Researcher: The target is an SLH domain-containing protein from Bifidobacterium, possibly just one domain of it.

Target sequence: MTSVYRQDMAAFLRRLAVKADVADAASWKPSVSDWNRFKDVDRDTPHAEDILWLAHAGISEGWKEKDGKSTFRGMSPVVRQDMAAFLKRLADKAGKSGGVTAKSFKDVTSKTPHASEIGWLAGAGISTGYADGTFRGMVPVYRQDMAAFLHRLDGRLS

Starting minibinder: MTEEEKREFYDAFILYLRYKSEKDIESLKKLFEEHKELFEGSGLYPALVKQVDLAVADPLNPARWDAVYDVLLEFFKENASDYKEPI

Backbone model:
């Protein structure tokens, strides 16, 4: 099983955003200042423009490092709790996140990072979680799971 | 844990997941050395050391690294599960 890197996630989310006509996803190009957004993203970075669009759209912010500069960490795996945040933010940008009754998981509390987005993801039918009633927020998202999540989100955005 | 220590733990846990997925045993060994000060102040540190030692001694056995993951998850639940950073 192959996990999804954050740089791959950026490409997937932008492709979906283009299909759903979200904001300026189809036409946006990075400015000179956008190319300075992350110290670990340059023109050789896989999916660099999609990464920069994700930041431009407010879907991903990256990390502010001790030197005051930001990183995207494109070669980091995406964990399920963070993926919930990205998918919900895309749905919000599309204006398609409404009308959902959040659902709970045994291992998600109000202190869990992105707990509201996790609840939304379940209520929207995008992630059903595991048979034991857990979400497992620190498990990496595998490529086949990401494909299923994107397919379901596409159905909501379409 | 301070917010900086929670962030360091989150970062280390994400790197662990990456290196485990890539089967990068040398980076896994280095990771625990580089973050030793973060872990050694915890009551979970003896368990972590035990499982890392077992995994290093049998590094191609996925069950060994799954046991390390379980200790890291427990550490996360006890110390850093409320950490939130822009991603």

Where does the binder sit?

Modeller: On a surface made mostly of loops. Its first helix lies across target Arg73, Pro77, Met138 and Pro140, while its tail reaches target Trp63, Asp82 and Phe86. Structures and outcomes alike come from computation, not laboratory measurement. Each trial swaps binder residues in the template, the best design so far, and is judged against it.

Researcher: Ser21 in helix 1 only grazes target Ser3. Would you expect Ser21 to Asn to loosen the binder's hold?

Modeller: No, the predicted hold tightens, and Asn21 joins the template. It rests against target Ser3 and hydrogen bonds to that residue's backbone and to Tyr5. The longer amide probably reaches partners that serine cannot.

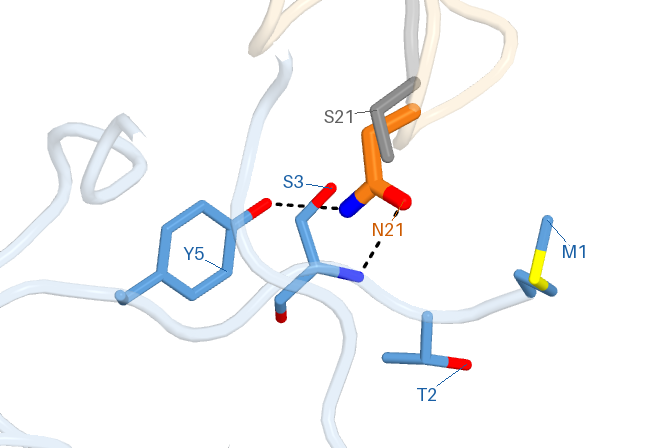
Ser21 to Asn, with the old side chain gray, the new one orange, and target Met1, Thr2, Ser3 and Tyr5 blue. Each close-up shows one of several predicted models, with close polar atoms joined by dashes; the discussion ignores those that don't recur across predictions.

Researcher: Ile87 ends the tail, nestled against target Trp63, Asp82 and Phe86, its backbone bonded to Arg6, Ser60 and Gly62. Which direction does binding move with Ile87 to Lys?

Modeller: Downward in the prediction, so isoleucine stays. Lysine makes only backbone hydrogen bonds, to target Glu61 and Gly62. Its long, charged side chain apparently fails to settle into the pocket.

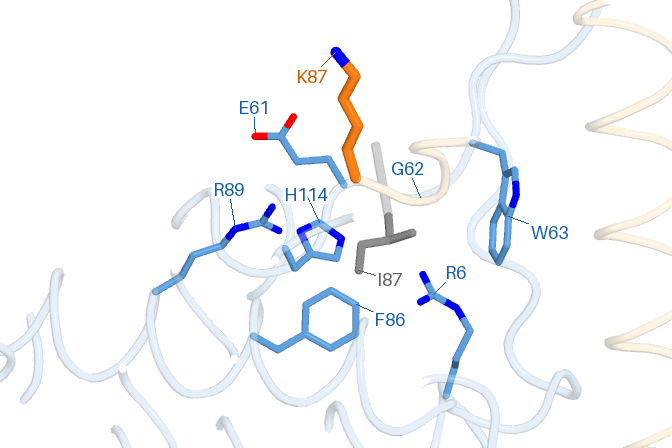
Ile87 to Lys, near target Arg6, Glu61, Gly62, Trp63 and Phe86.

Researcher: Phe13 in helix 1 leans on target Met138. Does Phe13 to Tyr undermine what the template does well?

Modeller: No, it is predicted to keep pace, and the template stands. Tyrosine still meets target Met138 and adds a hydrogen bond to its backbone, which may only repay the cost of taking the hydroxyl out of water.

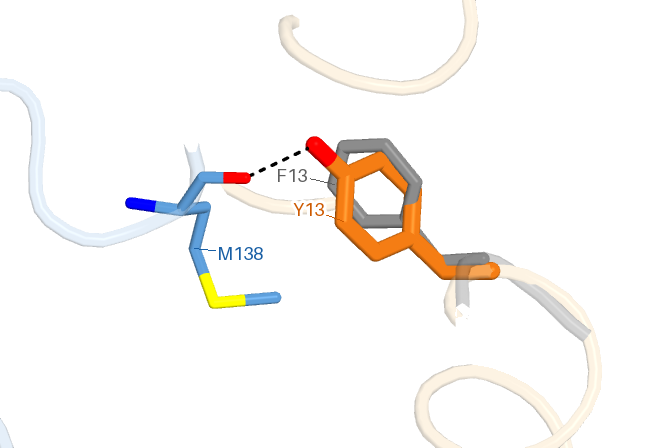
Phe13 to Tyr, beside target Met138.

Researcher: Ile14 in helix 1 touches target Ser76, and Pro86 in the tail touches target Glu61. Would Ile14 to Gln together with Pro86 to Phe leave binding unaffected?

Modeller: No, predicted binding drops, and neither is kept. Gln14 meets target Trp63 and hydrogen bonds to Arg73, but the new phenylalanine only skims the surface, and binder Lys84 loses target His114. Either swap could be responsible.

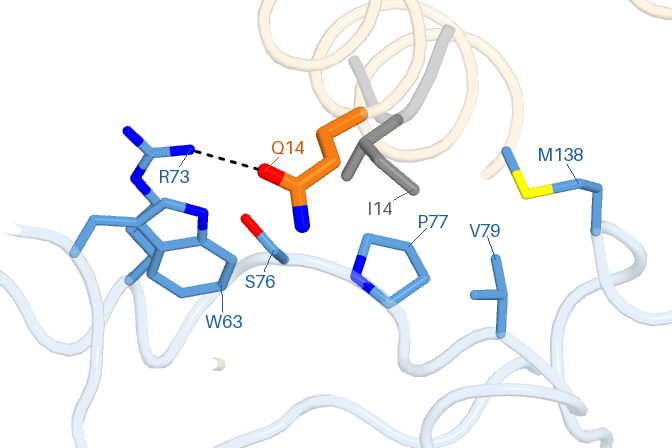
Ile14 to Gln, among target Trp63, Arg73, Ser76 and Pro77.

Researcher: Tyr69 in helix 4 brushes target Met138 and Val139. Would you expect Tyr69 to Met to loosen the hold?

Modeller: No, the modelled hold tightens, so Met69 is carried forward. It only brushes target Pro140 and Tyr142, but binder Leu73 now meets target Met138, while binder Arg7 loses a hydrogen bond. Replacing the rigid ring may let helix 4 settle closer.

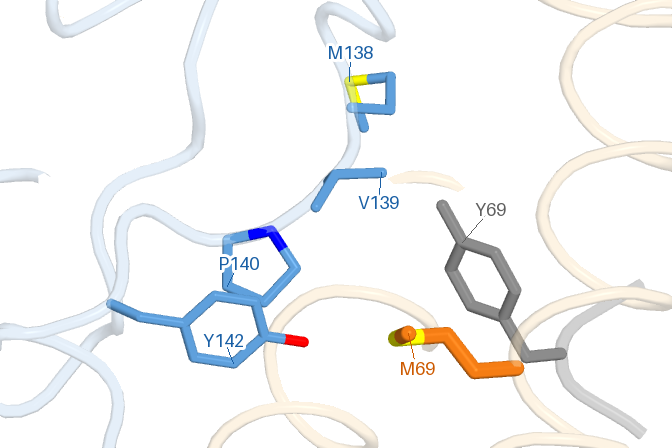
Tyr69 to Met, near target Met138, Val139, Pro140 and Tyr142.

Researcher: Ile87 still sits against target Trp63, Asp82 and Phe86. Which way does binding move with Ile87 to His?

Modeller: Downward, as computed, so the swap is dropped. Histidine touches target Ser60, Glu61 and Phe86 and hydrogen bonds to Arg89, but leaves Trp63 and Asp82. The ring seems to fit the pocket less well.

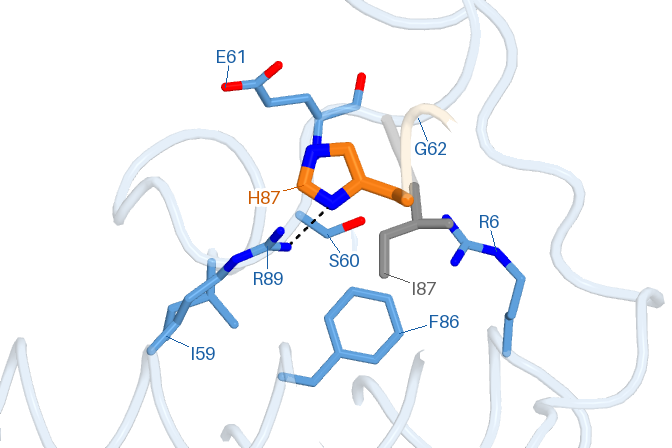
Ile87 to His, near target Ser60, Glu61, Phe86 and Arg89.

Researcher: Does Phe13 to Val, removing the ring that lies on target Met138, undermine the template?

Modeller: Yes, predicted binding falls sharply, and Phe13 stays. Valine still touches target Met138, so the contacts alone don't explain the loss. Since tyrosine is tolerated, a large aromatic side chain probably matters here.

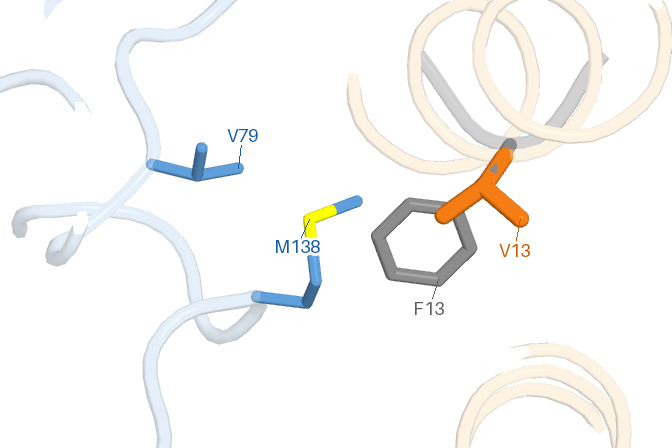
Phe13 to Val, beside target Val79 and Met138.

Researcher: Leu17 in helix 1 rests on target Pro77 and Pro140. Is it true that Leu17 to Ile would leave binding unaffected?

Modeller: No, binding is expected to drop, so leucine remains. Isoleucine touches both prolines, but binder Asn21 no longer rests against target Ser3. Branching nearer the backbone may nudge this end of the helix.

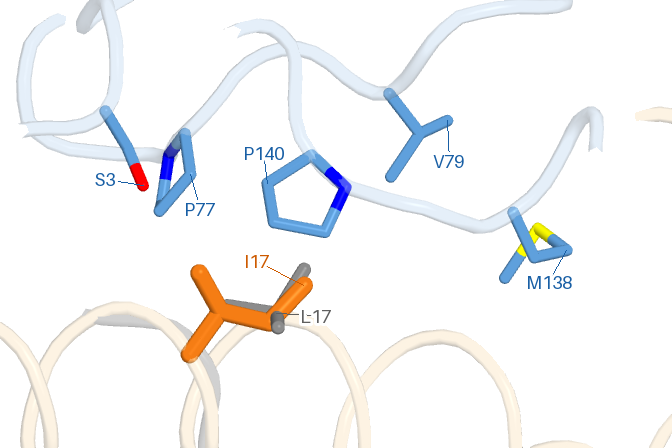
Leu17 to Ile, with target Ser3, Pro77 and Pro140.

Researcher: Leu44 in helix 3 has no lasting contact with the target. Should Leu44 to Thr loosen the hold?

Modeller: No, the predicted hold is about the same, and the template keeps leucine. Threonine doesn't engage the target either, which likely explains the indifference.

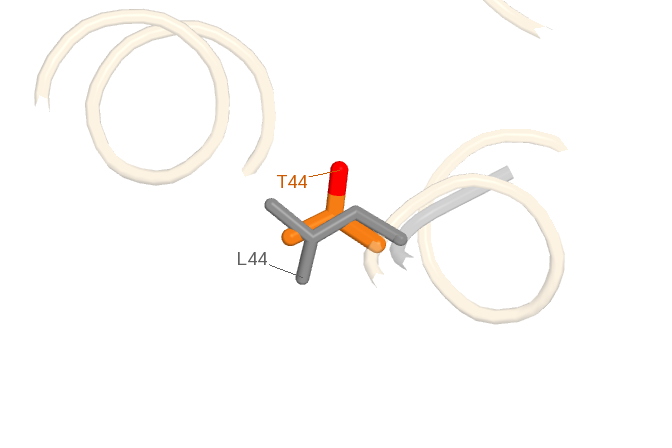
Leu44 to Thr, with no target residue close enough to draw.

Researcher: Binder Pro86 now lies against target Trp63. Which direction does binding take with Pro86 to Ala?

Modeller: It stays flat in the prediction, so proline remains. Alanine touches target Glu61 instead, perhaps trading one modest contact for another.

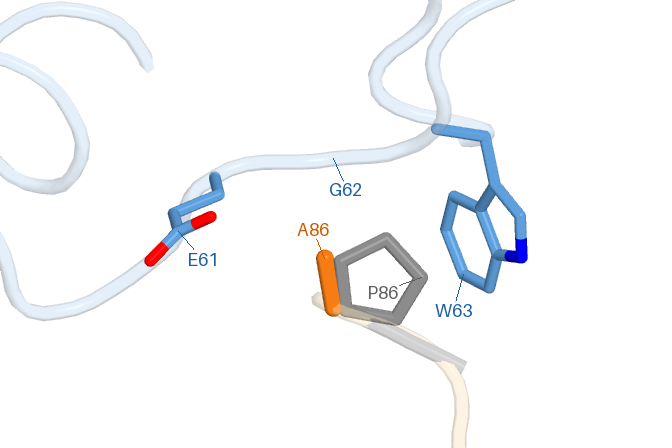
Pro86 to Ala, beside target Glu61, Gly62 and Trp63.

Researcher: Arg18 in helix 1 stretches along target Met75 and Pro77. Does Arg18 to Trp undermine the template?

Modeller: Yes, severely, according to the prediction, and arginine stays. The variant cannot be placed reliably on the target, so its contacts are unknown. A bulky, rigid indole may not fit where flexible arginine does.

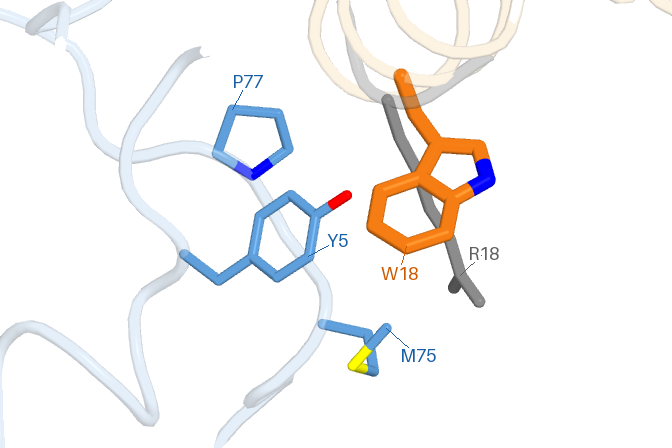
Arg18 to Trp, near target Tyr5, Met75 and Pro77.

Researcher: Glu85 in the tail touches target Trp63 and hydrogen bonds to it. Is it true that Glu85 to Ala would leave binding unaffected?

Modeller: No, computed binding rises, and Ala85 enters the template. Alanine hardly reaches target Trp63, so the contacts don't account for the gain. One possibility is that glutamate's charge is costly to hold against this surface.

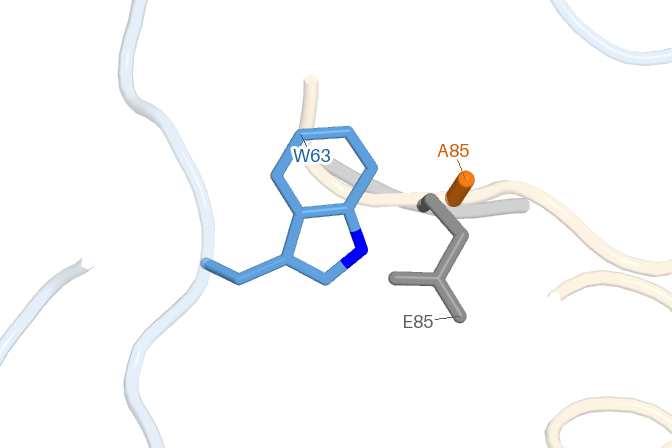
Glu85 to Ala, beside target Trp63.

Researcher: Ile87 keeps its place by target Trp63, Asp82 and Phe86. Would you expect Ile87 to Arg to loosen the hold?

Modeller: Yes, the modelled hold loosens, so the template stands. Arginine forms a salt bridge with target Glu61, but gives up Trp63 and Asp82 and comes close to the positive Arg89. Poor fit and repulsion probably outweigh the bridge.

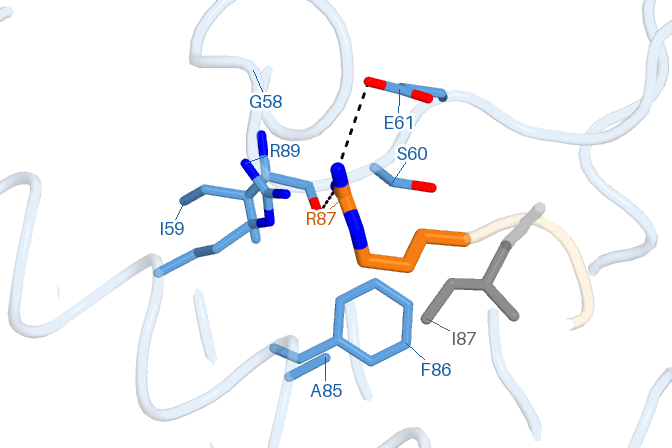
Ile87 to Arg, among target Ile59, Glu61, Phe86 and Arg89.

Researcher: From those same isoleucine contacts, which way does Ile87 to His move binding now that the template carries Ala85?

Modeller: Predicted binding goes down again, and isoleucine stays. Histidine lies against target Ala85, Phe86 and Arg89, hydrogen bonding to the last. It again misses Trp63 and Asp82, suggesting the same mismatch in shape.

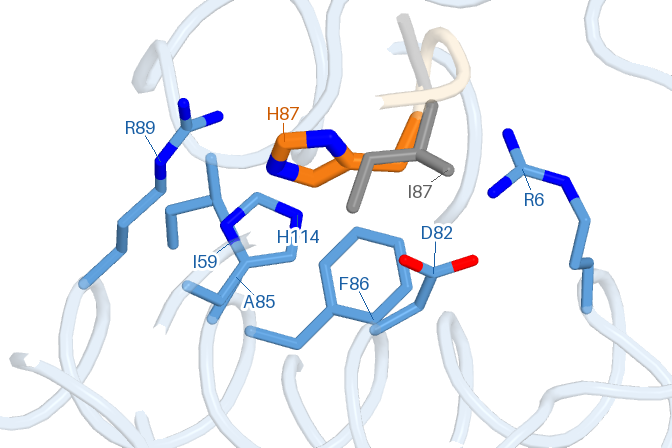
Ile87 to His, with target Asp82, Ala85, Phe86 and Arg89.

Researcher: In helix 1, Asp11 forms a salt bridge with target Arg73, and Leu17 covers target Pro77 and Pro140. Does Asp11 to Ala plus Leu17 to Glu undermine the template?

Modeller: Yes, the predicted loss is large, and neither is kept. No dependable bound arrangement emerges. Removing a salt bridge and putting a charge on a nonpolar patch could both hurt, but their effects can't be separated here.

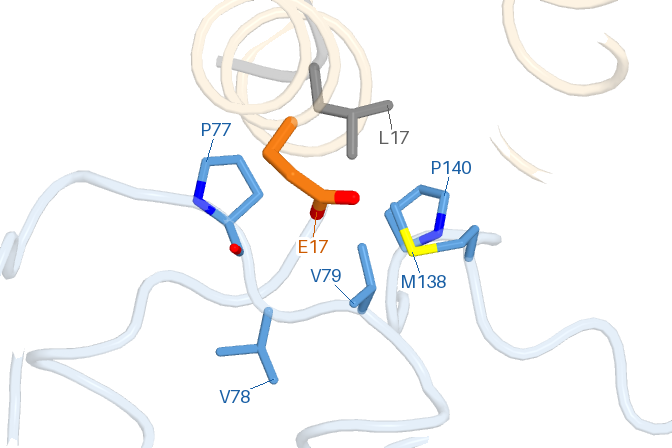
Leu17 to Glu, laid onto the earlier design's pose, near target Pro77, Val79 and Pro140.

Researcher: Arg18 still lies along target Met75 and Pro77. Would Arg18 to Trp leave binding unaffected in the current template?

Modeller: No, computed binding again drops steeply, so arginine remains. The placement is once more too uncertain to read contacts from, though the repeat suggests that tryptophan itself suits this position poorly.

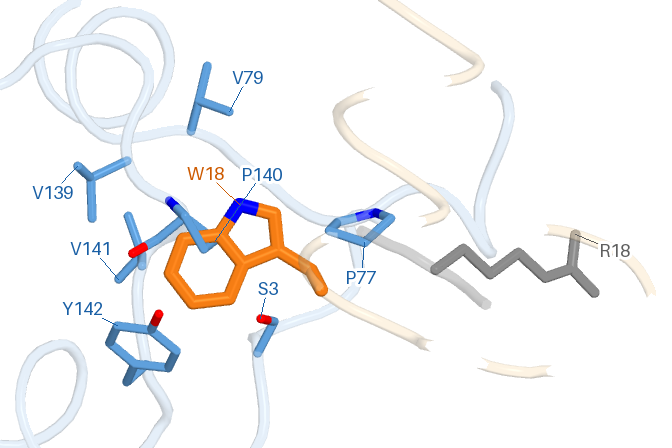
Arg18 to Trp, laid onto the earlier design's pose, with target Ser3, Pro77, Val79 and Pro140.

Researcher: Phe76 in helix 4 touches target Met138, and Ile87 touches target Trp63, Asp82 and Phe86. Would you expect Phe76 to Asn with Ile87 to Asn to loosen the hold?

Modeller: No, the predicted hold tightens, and both are kept. Asn76 still touches target Met138. Asn87 leaves target Trp63 but stays against Asp82 and Phe86, and hydrogen bonds to Asp82, Arg89 and His114. A compact amide plausibly suits this partly polar pocket, reaching Asp82 where lysine, histidine and arginine don't. Still, neither swap is tested alone, so the gain belongs to the pair.

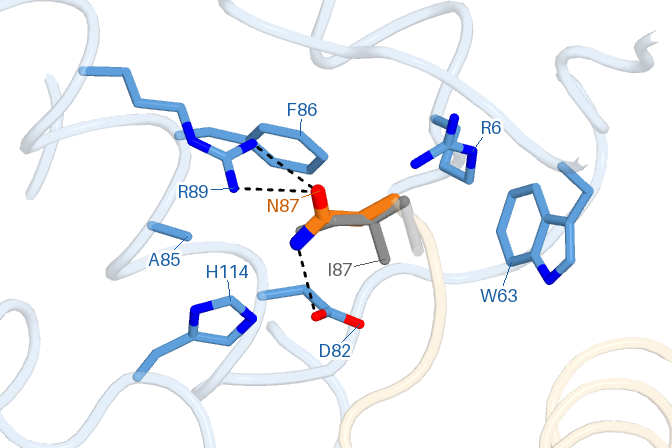
Ile87 to Asn, among target Asp82, Phe86, Arg89 and His114.

Researcher: Which design ranks best overall?

Modeller: That one, carrying Asn21, Met69, Asn76, Ala85 and Asn87. It is predicted to bind far better than the start, with a confidently modelled interface.

Its sequence: MTEEEKREFYDAFILYLRYKNEKDIESLKKLFEEHKELFEGSGLYPALVKQVDLAVADPLNPARWDAVMDVLLEFNKENASDYKAPN

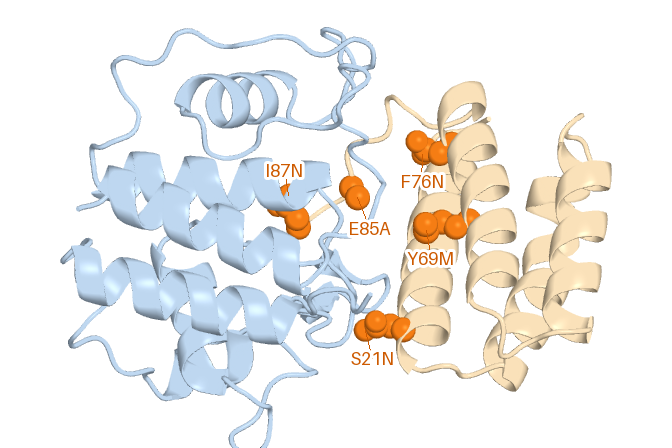
The final complex, with the target pale blue, the binder pale orange, and side chains that differ from the start as orange spheres.

Researcher: What does this target want from a binder?

Modeller: The predictions favor an interface carried by helix 1 and the tail. On the helix, they favor an aromatic ring at position 13 against target Met138, leucine at 17 over target Pro77 and Pro140, arginine at 18 along target Met75, and asparagine at 21 bonding to target Ser3 and Tyr5. The best design also keeps binder Tyr10 and Asp11 paired with target Asp82 and Arg73, though neither is varied alone.

On helix 4, methionine is preferred to tyrosine at 69. The tail does well with alanine at 85, proline or alanine at 86, and a compact residue at 87 that meets both target Asp82 and Phe86, with asparagine ranking best when accompanied by binder Asn76.

The predictions argue against valine at 13, isoleucine at 17, tryptophan at 18, and lysine, arginine or histidine at 87, as well as Gln14 paired with phenylalanine at 86, and Ala11 paired with Glu17. Extra hydrogen bonds alone are no guarantee of better predicted binding; the side chain's shape appears to matter too.